# A minibinder against an HTH marR-type domain-containing protein

The target is an HTH marR-type domain-containing protein.

Target sequence: MSVGSATATDLVHQIFDLQRTLRCVVTAHMARVPDVGMAVQGVMRFIGEGETRATHLATRLGVSAPVLSRHISELEELGFVVRRPDPADGRAQLLALTEKGSAKLREFEEQRSVRLRDYLADWSEADALEASQVINKLTESLKDSIRATAAGSITTNQTA

Starting binder: PSQADLDRAKEVSRATLEHHGLDSPAVVSYIESNPEIIEKIAEASKKADEREDAGGMYMAIQEIIFKGLLEFLAQQ

Structure prediction before any mutation:
Amino acid sequence: MSVGSATATDLVHQIFDLQRTLRCVVTAHMARVPDVGMAVQGVMRFIGEGETRATHLATRLGVSAPVLSRHISELEELGFVVRRPDPADGRAQLLALTEKGSAKLREFEEQRSVRLRDYLADWSEADALEASQVINKLTESLKDSIRATAAGSITTNQTA
Amino acid sequence: PSQADLDRAKEVSRATLEHHGLDSPAVVSYIESNPEIIEKIAEASKKADEREDAGGMYMAIQEIIFKGLLEFLAQQ
Repeated sequence: MSVGSATATDLVHQIFDLQRTLRCVVTAHMARVPDVGMAVQGVMRFIGEGETRATHLATRLGVSAPVLSRHISELEELGFVVRRPDPADGRAQLLALTEKGSAKLREFEEQRSVRLRDYLADWSEADALEASQVINKLTESLKDSIRATAAGSITTNQTA
Repeated sequence: PSQADLDRAKEVSRATLEHHGLDSPAVVSYIESNPEIIEKIAEASKKADEREDAGGMYMAIQEIIFKGLLEFLAQQ
């Protein structure tokens, strides 16, 4: 049985409501890290995910290079981040977490996990696993549809 | 917004789509050629710089870009 129109409409509403709610929750909790302000928590997360070039990181964050540089300098002073020349391009700088920085990032992740478990205190482990599987299935279905639609659009654009 | 602000906004959009694996040429072209979308990204980036807040406008910028992606899909 395929998804009905009323069900699809409800799913769309629930997805957007979840997105807005998560934005508020994440922002509120990141502001409570006492050693590192909210602005620099995102910077550390991207460096930890493998973001290595300062100019690319500034672009991904949507800020100017001078604004990012001030945050990197704060993180360097705290001992969380180092800069070094890119061996492939000596004029570019690579960013990396120190061991102290990596430990701090793990602390952020642990605090986030503890907070989520508090929000889900009434949930069973089975409920949490089911939610994870359903969210992953939905995410992958949407990505597949976007890629398929874009591939068809490329063919159409060649007729002009 | 200046031409530099608009060029910057296009770079931000492309980097965001690349990060999510959604940077098909058709999607990128649609968003980059849409002045309303690009101007909104540019304004959000300008606010982030004015606030000196590398993380503060990131989610808002994400939302603008994904709304543009949805508009692209709706036209297909």

The structures here, and the binding outcomes drawn from them, are computed rather than measured.

## Binder helices 1, 2 and 4

Candidate 1 changes binder Arg8 to Gln and Tyr58 to Ile. Arg8, in helix 1, rests on target Val63 and Ser64 and hydrogen-bonds to the Val63 backbone. Tyr58, in helix 4, lies against target Phe46 and Leu61. The binder bearing both changes is predicted to engage the target far less tightly than the starting design, which remains the running best. No reliable bound arrangement emerges. Ile may be too short to replace the aromatic ring, but either change could be responsible.

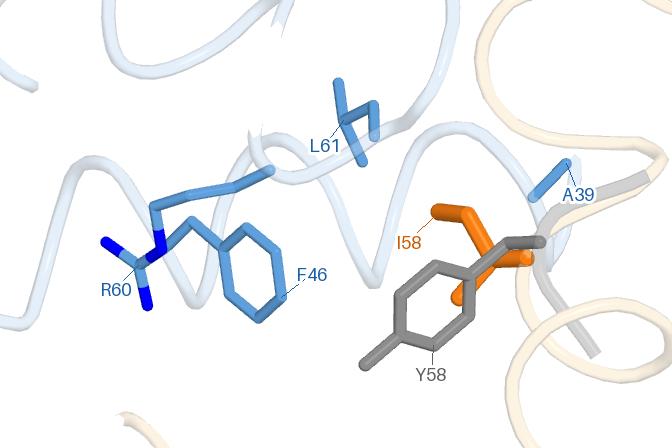
Binder Tyr58 to Ile, with the old side chain gray, the new one orange, and target Ala39, Phe46, Arg60 and Leu61 blue. In every panel, a dashed line is a polar contact in that particular model; the text goes by what most predictions agree on, which may be fewer bonds.

Candidate 2 changes binder Ala26, in helix 2, to Lys. The alanine only grazes target Ala150, Ser153 and Ile154. Predicted binding improves, and Lys26 joins the running best. The lysine merely brushes target Ala150. Elsewhere, the backbone of binder His20 gains a hydrogen bond to target Arg147, while binder Arg8 loses its bond to target Val63. The binder may settle a little differently, since the lysine's own contacts do not explain the gain.

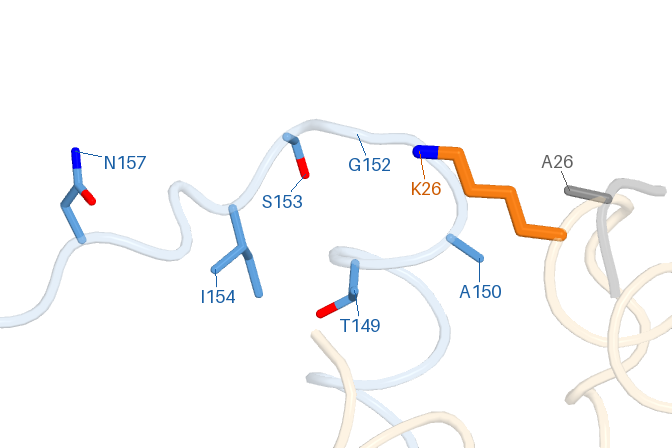
Binder Ala26 to Lys, near target Ala150, Ser153 and Ile154.

## Helix 4 and the loop leading into it

Candidate 3 changes binder Asp53 to Glu and Lys67 to Leu. From the loop, Asp53 skims target Ala39, Val63, Val67 and His71, while Lys67 in helix 4 just reaches target Phe16. The variant's affinity is estimated to be close to that of the running best, and neither change is kept. Glu53 stays at the margin, Leu67 settles against target Phe16, and binder Leu73 meets target Ser145. Added contact, even between hydrophobic groups, need not improve a design.

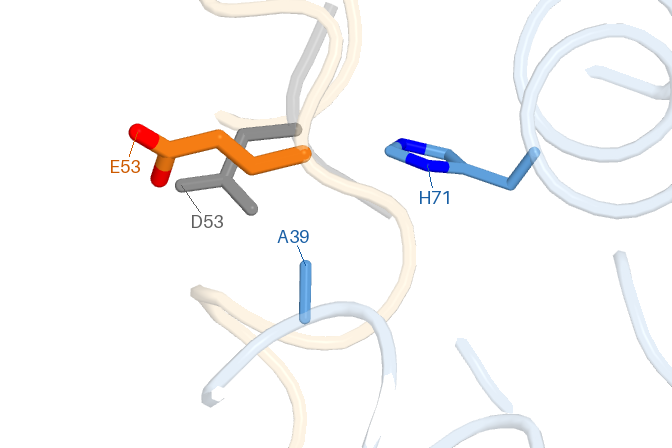
Binder Asp53 to Glu, with target Ala39 and His71.

Candidate 4 changes binder Gly55 to Ile and Leu70 to Tyr. Gly55, in the loop, has only glancing contact with target Ala39, as does Leu70, in helix 4, with target Phe16. This binder is modelled as engaging the target more tightly than the running best does, and both changes carry forward. Ile55 sits against target Ala39 and Gly42, whereas Tyr70 finds no lasting partner. Small residues on a target helix leave room for a branched hydrophobic side chain, which could explain the gain, although the two changes are not separated here.

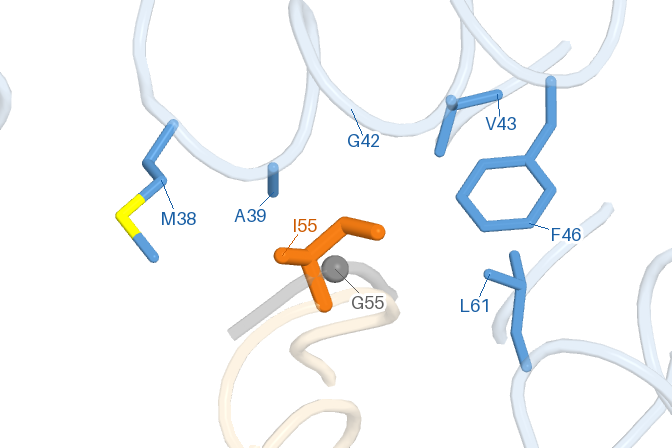
Binder Gly55 to Ile, facing target Ala39, Gly42 and Phe46.

Candidate 5 changes binder Ile61 to Thr and Glu63 to Lys, both in helix 4. Ile61 lightly contacts target Leu61 and Gly62, and Glu63 forms a salt bridge with target Arg23. Computed binding is greatly weakened, so the running best stands. The binder cannot be placed with confidence. Lys63 would put a positive charge near an arginine, and Thr61 might loosen the binder's own hydrophobic packing.

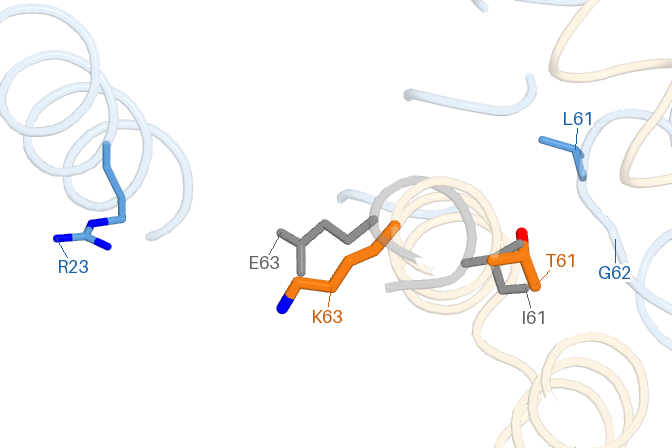
Binder Ile61 to Thr and Glu63 to Lys, with target Arg23, Leu61 and Gly62.

## Around the target's Gly62 loop and C-terminal helix

Candidate 6 changes binder His20 to Tyr and Ser45 to Ile. His20, in helix 1, grazes target Lys143 and Arg147, and Ser45, in helix 3, hydrogen-bonds to the backbone of target Gly62. Affinity is estimated to be lower than that of the running best, and the pair is dropped. Tyr20 remains peripheral, while Ile45 touches target Gly62 without the hydrogen bond. Losing the serine hydroxyl may cost more than binder Arg8 recovers through new bonds to target Thr59 and Val63.

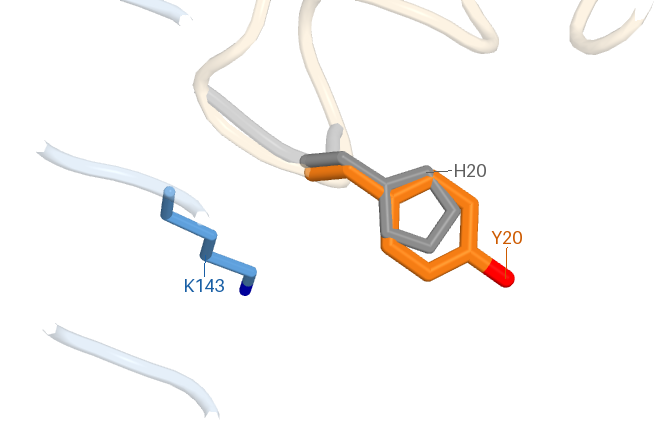
Binder His20 to Tyr, beside target Lys143.

Candidate 7 changes binder Tyr58 to Asp and Gln76 to Leu. Tyr58 covers target Phe46 and Leu61, and Gln76, at the chain's end, leans on target Thr149. This binder is expected to hold the target far less tightly than the running best does and is set aside. It has no dependable bound position. A likely cause is that Asp58 would have to shed water to sit on a nonpolar patch.

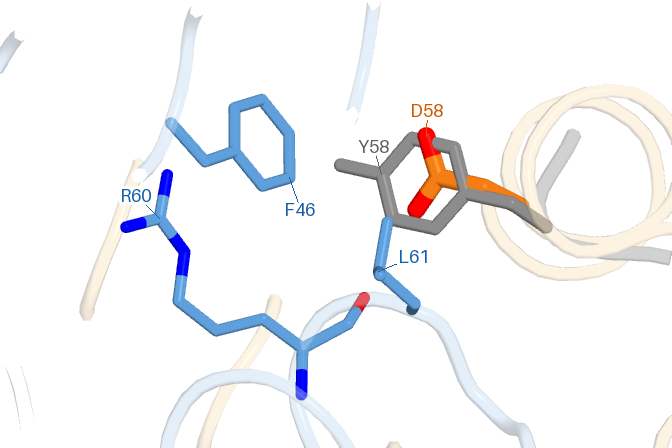
Binder Tyr58 to Asp, with target Phe46, Arg60 and Leu61.

Candidate 8 changes two binder loop residues, Leu22 to Asp and Glu52 to Thr. Leu22 rests on target Ile146. Glu52 lies along target Arg70, forming a salt bridge, and its backbone hydrogen-bonds to target His71. Predicted binding falls sharply, and neither change survives. The placement is uncertain, but both changes look costly: Asp22 brings charge to a hydrophobic contact, and Thr52 cannot form the salt bridge.

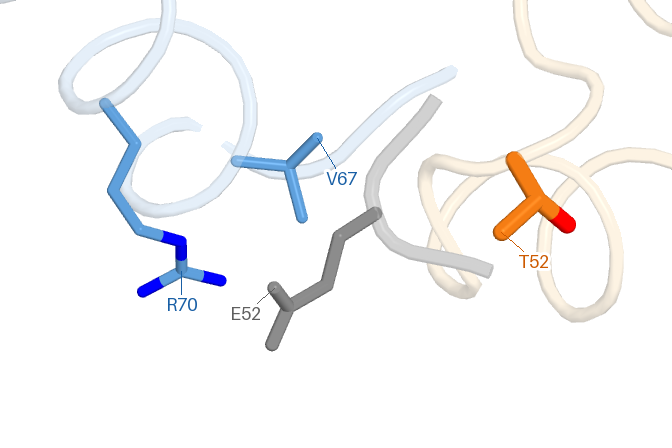
Binder Glu52 to Thr near target Val67 and Arg70, with the variant laid onto the earlier design's pose.

Candidate 9 changes binder Ala15 to Leu and Asp49 to Gly. Ala15, in helix 1, brushes target Thr59 and Arg60. Asp49, in helix 3, nestles against target Val63, Ser64 and Val67 and hydrogen-bonds to both the backbone and side chain of Ser64. Estimated affinity is far below that of the running best, which is retained. No convincing complex forms in the prediction. Glycine removes the carboxylate and tends to destabilize helices, though crowding by Leu15 could also contribute.

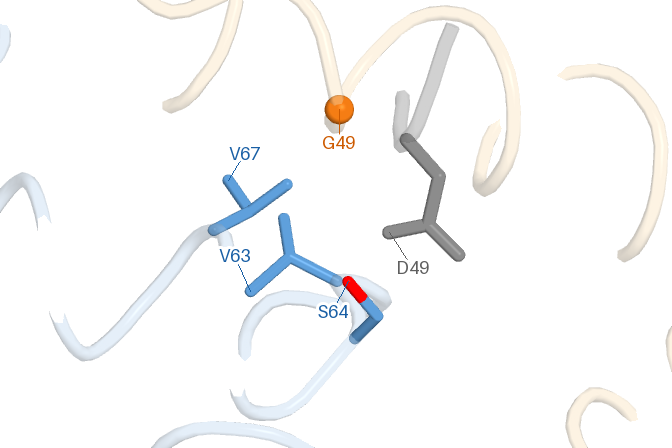
Binder Asp49 to Gly, with target Val63, Ser64 and Val67.

## The binder's acidic contacts and nearby loop

Candidate 10 changes binder Glu63 to Ile and Gln76 to Met. Glu63 pairs with target Arg23, and Gln76 contacts target Thr149. This binder is predicted to engage the target much less tightly than the running best does and is discarded. Met76 keeps the contact with target Thr149, but Ile63 hardly reaches target Arg23. The missing salt bridge is a plausible cause and fits candidate 5, although neither candidate changes Glu63 alone.

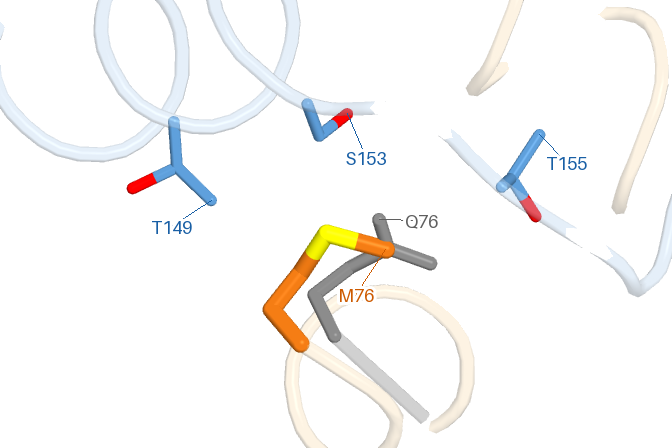
Binder Gln76 to Met, with target Thr149, Ser153 and Thr155.

Candidate 11 changes binder Glu52 to Gln and Ile55 to Arg. Glu52 makes the salt bridge to target Arg70, and Ile55 covers target Ala39 and Gly42. Modelled binding weakens, leaving the running best in place. Gln52 hydrogen-bonds to target Arg70 and preserves the backbone bond to target His71. Arg55 lies on target Met38 and Ala39, and binder Ala54 picks up target Val63. These contacts probably fail to make up for the lost charge pair, the lost fit over target Gly42, or both.

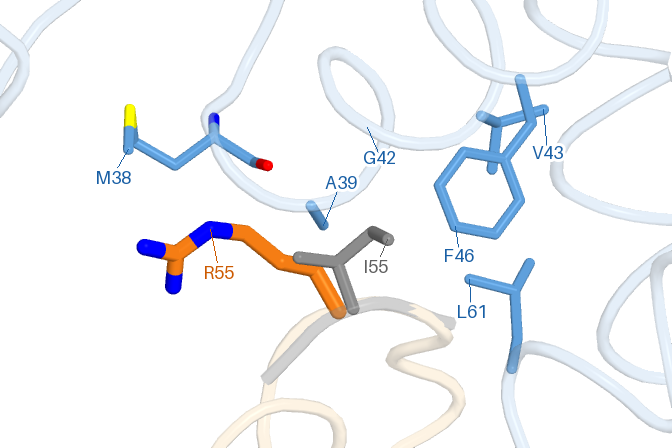
Binder Ile55 to Arg, near target Met38, Ala39 and Gly42.

Candidate 12 changes only binder Asp49, the hydrogen-bond partner of target Ser64, to Thr. The variant's affinity is estimated to be far lower than that of the running best, so Asp49 stays. No trustworthy bound position is found, and this time the loss traces to one residue. Threonine is polar, but its hydroxyl probably cannot replace a carboxylate that accepts hydrogen bonds from both the serine's backbone and its side chain. Glycine, in candidate 9, cannot do that either.

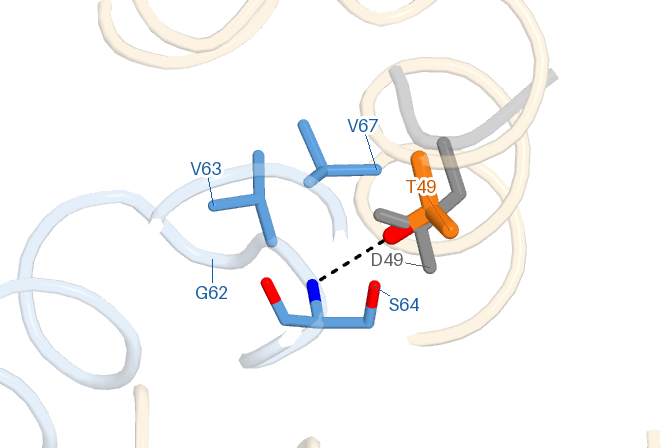
Binder Asp49 to Thr, with target Gly62, Val63, Ser64 and Val67.

## Binder helix 2 and the patch around target Phe46

Candidate 13 changes binder Lys26 to Ala and Ile55 to Gly, restoring both starting residues. Lys26 skims target Ala150, and Ile55 sits on target Ala39 and Gly42. This binder is expected to engage the target less tightly than the running best does, so Lys26 and Ile55 remain. Ala26 and Gly55 make only faint contacts, and new ones from binder Arg8, His19 and Ala54 apparently do not compensate. Tyr70 is still present, so it cannot by itself account for the gains so far.

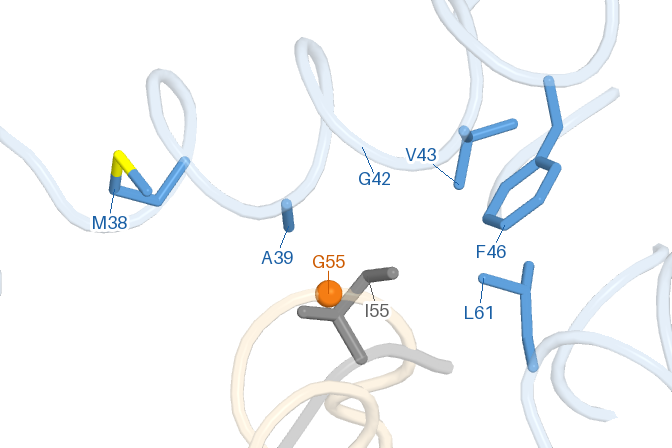
Binder Ile55 to Gly, near target Met38, Ala39 and Gly42.

Candidate 14 changes binder Arg8 to Thr and Tyr58 to Lys. Arg8 now only grazes target Gly62, Val63 and Ser64, while Tyr58 still lies on target Phe46 and Leu61. Computed binding is much weaker, and both changes are dropped. The binder again lacks a credible placement. Ile, Asp and Lys at position 58 all accompany large losses, suggesting that this patch favors an aromatic ring, although each comes with a second change.

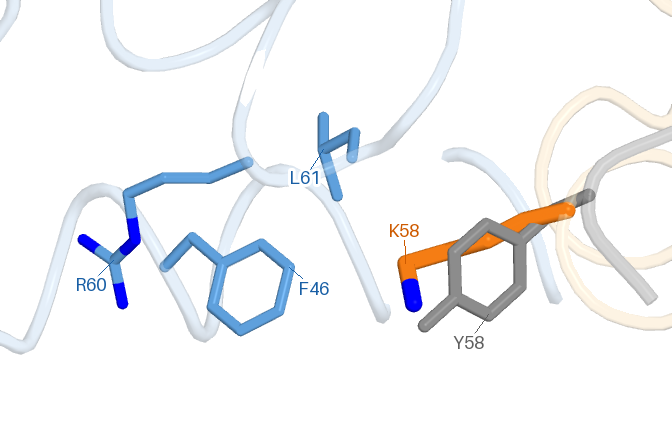
Binder Tyr58 to Lys, with target Phe46, Arg60 and Leu61.

## The target surface from Thr59 to His71

Candidate 15 changes binder Arg8 to Phe and Thr16 to Asn, both in helix 1. Arg8 loosely borders the target's Gly62 loop, and Thr16 just reaches target Arg60. Affinity is estimated to be higher than that of the running best, and both changes are adopted. Phe8 spreads over target Thr59, Gly62 and Val63. Asn16 rests on target Arg60 and hydrogen-bonds to its backbone, while binder Val12 gains contact with target Thr59. A flat ring may suit the open surface at a glycine, and an amide suits exposed backbone, so either change could help.

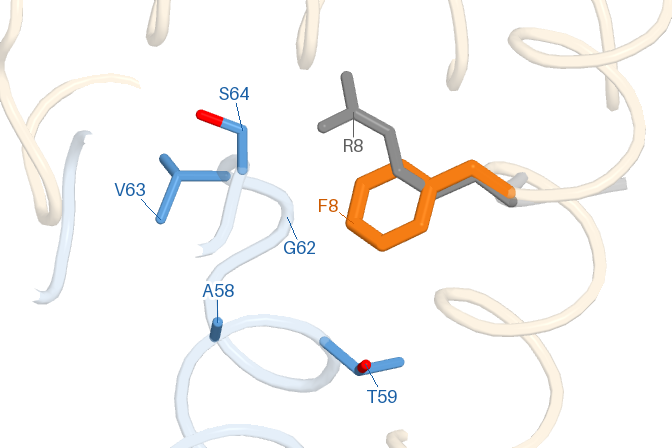
Binder Arg8 to Phe, facing target Thr59, Gly62 and Val63.

Candidate 16 changes binder Ala15 to Asp and Asn16 to Trp. Both old residues contact target Arg60, with Asn16 bonding to its backbone. This binder is predicted to hold the target far less tightly than the running best does and is not kept. Asp15 gains a salt bridge to target Arg60 and a hydrogen bond to target His56, but Trp16 has no stable contact. Binder Val12 also loses target Thr59, and binder Asp49 loses target Val63. The larger side chains may disturb a close fit that matters more than the new salt bridge.

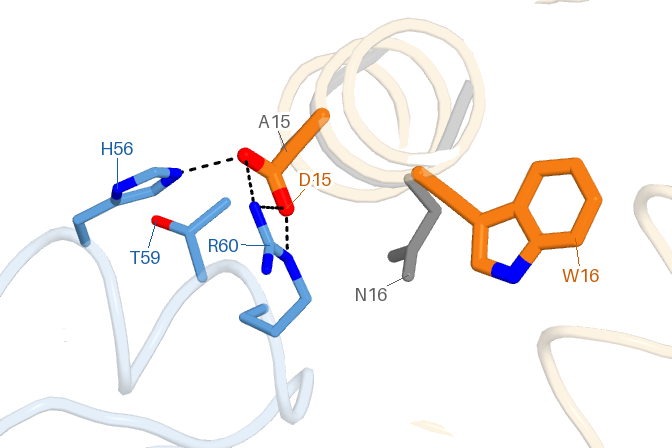
Binder Ala15 to Asp and Asn16 to Trp, with target His56, Thr59 and Arg60.

Candidate 17 changes binder Ala54 to Leu and Leu69 to Met. Ala54, in the loop, touches target His71 and bonds to it through its own backbone, while Leu69, in helix 4, grazes target Ile146. Predicted binding drops steeply, and the running best is unchanged. Leu54 still touches target His71 but loses the hydrogen bond. Binder Met69 and Leu73 settle on target Ile146 and Ala150 respectively, yet binder Asn16 lets go of target Arg60. Extra bulk at position 54 may shift the whole binder, though Met69 could share the blame.

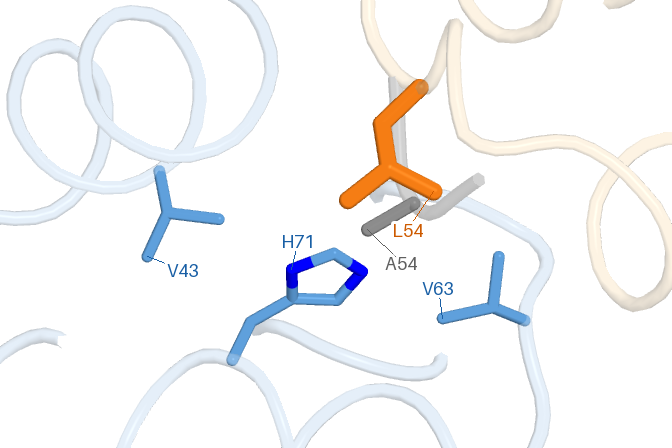
Binder Ala54 to Leu near target Val43, Val63 and His71, with the old binder laid onto the new pose.

Candidate 18 changes binder Phe8, which covers target Thr59, Gly62 and Val63, to Lys. The variant's affinity is estimated to be lower than that of the running best, so Phe8 stays. Lys8 makes no persistent contact with the target. This single change suggests that the ring contributes packing that a flexible, charged side chain does not supply.

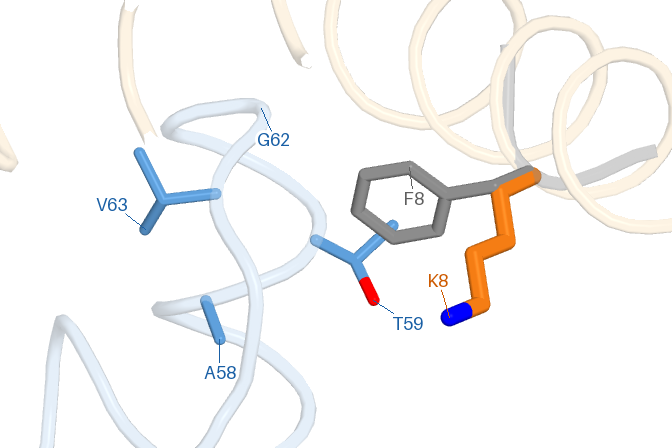
Binder Phe8 to Lys, with target Ala58, Thr59, Gly62 and Val63.

## The whole interface

The best design overall is candidate 15, which is predicted to bind far better than the starting binder. It carries Arg8 to Phe, Thr16 to Asn, Ala26 to Lys, Gly55 to Ile and Leu70 to Tyr.

Final binder: PSQADLDFAKEVSRANLEHHGLDSPKVVSYIESNPEIIEKIAEASKKADEREDAIGMYMAIQEIIFKGLYEFLAQQ

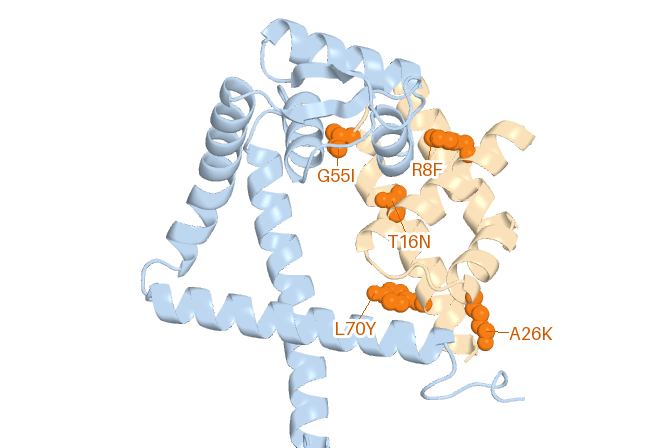
The final complex, with the target pale blue, the binder pale orange, and side chains that differ from the start as orange spheres.

The predictions favor a binder that surrounds the target's Thr59 to Ser64 stretch. On one side, binder helix 1 offers an aromatic ring at position 8, a small side chain at 15 and an amide at 16, supported by Val12 and His19. From helix 3, binder Ser45 bonds to the backbone of target Gly62, and binder Asp49 grips target Ser64. Single changes directly support Asp49 and Phe8, and also Lys26, whose role is unexplained.

The remaining preferences rest on paired changes or contacts alone. The patch around target Ala39, Gly42, Phe46 and Leu61 appears to favor a branched hydrophobic residue at binder position 55 and an aromatic one at 58. Target Arg70 and His71 suit an acid at binder position 52 and a small residue at 54, while binder Leu22, Phe72 and Leu73 give the target's C-terminal helix nonpolar cover. Binder Glu63 also seems worth keeping, although its salt bridge is not among the final design's contacts.

The predictions disfavor charge at binder positions 8, 22, 55 and 58, added bulk at 15, 16 and 54, and any trade that gives up the hydrogen bonds to the target's backbone.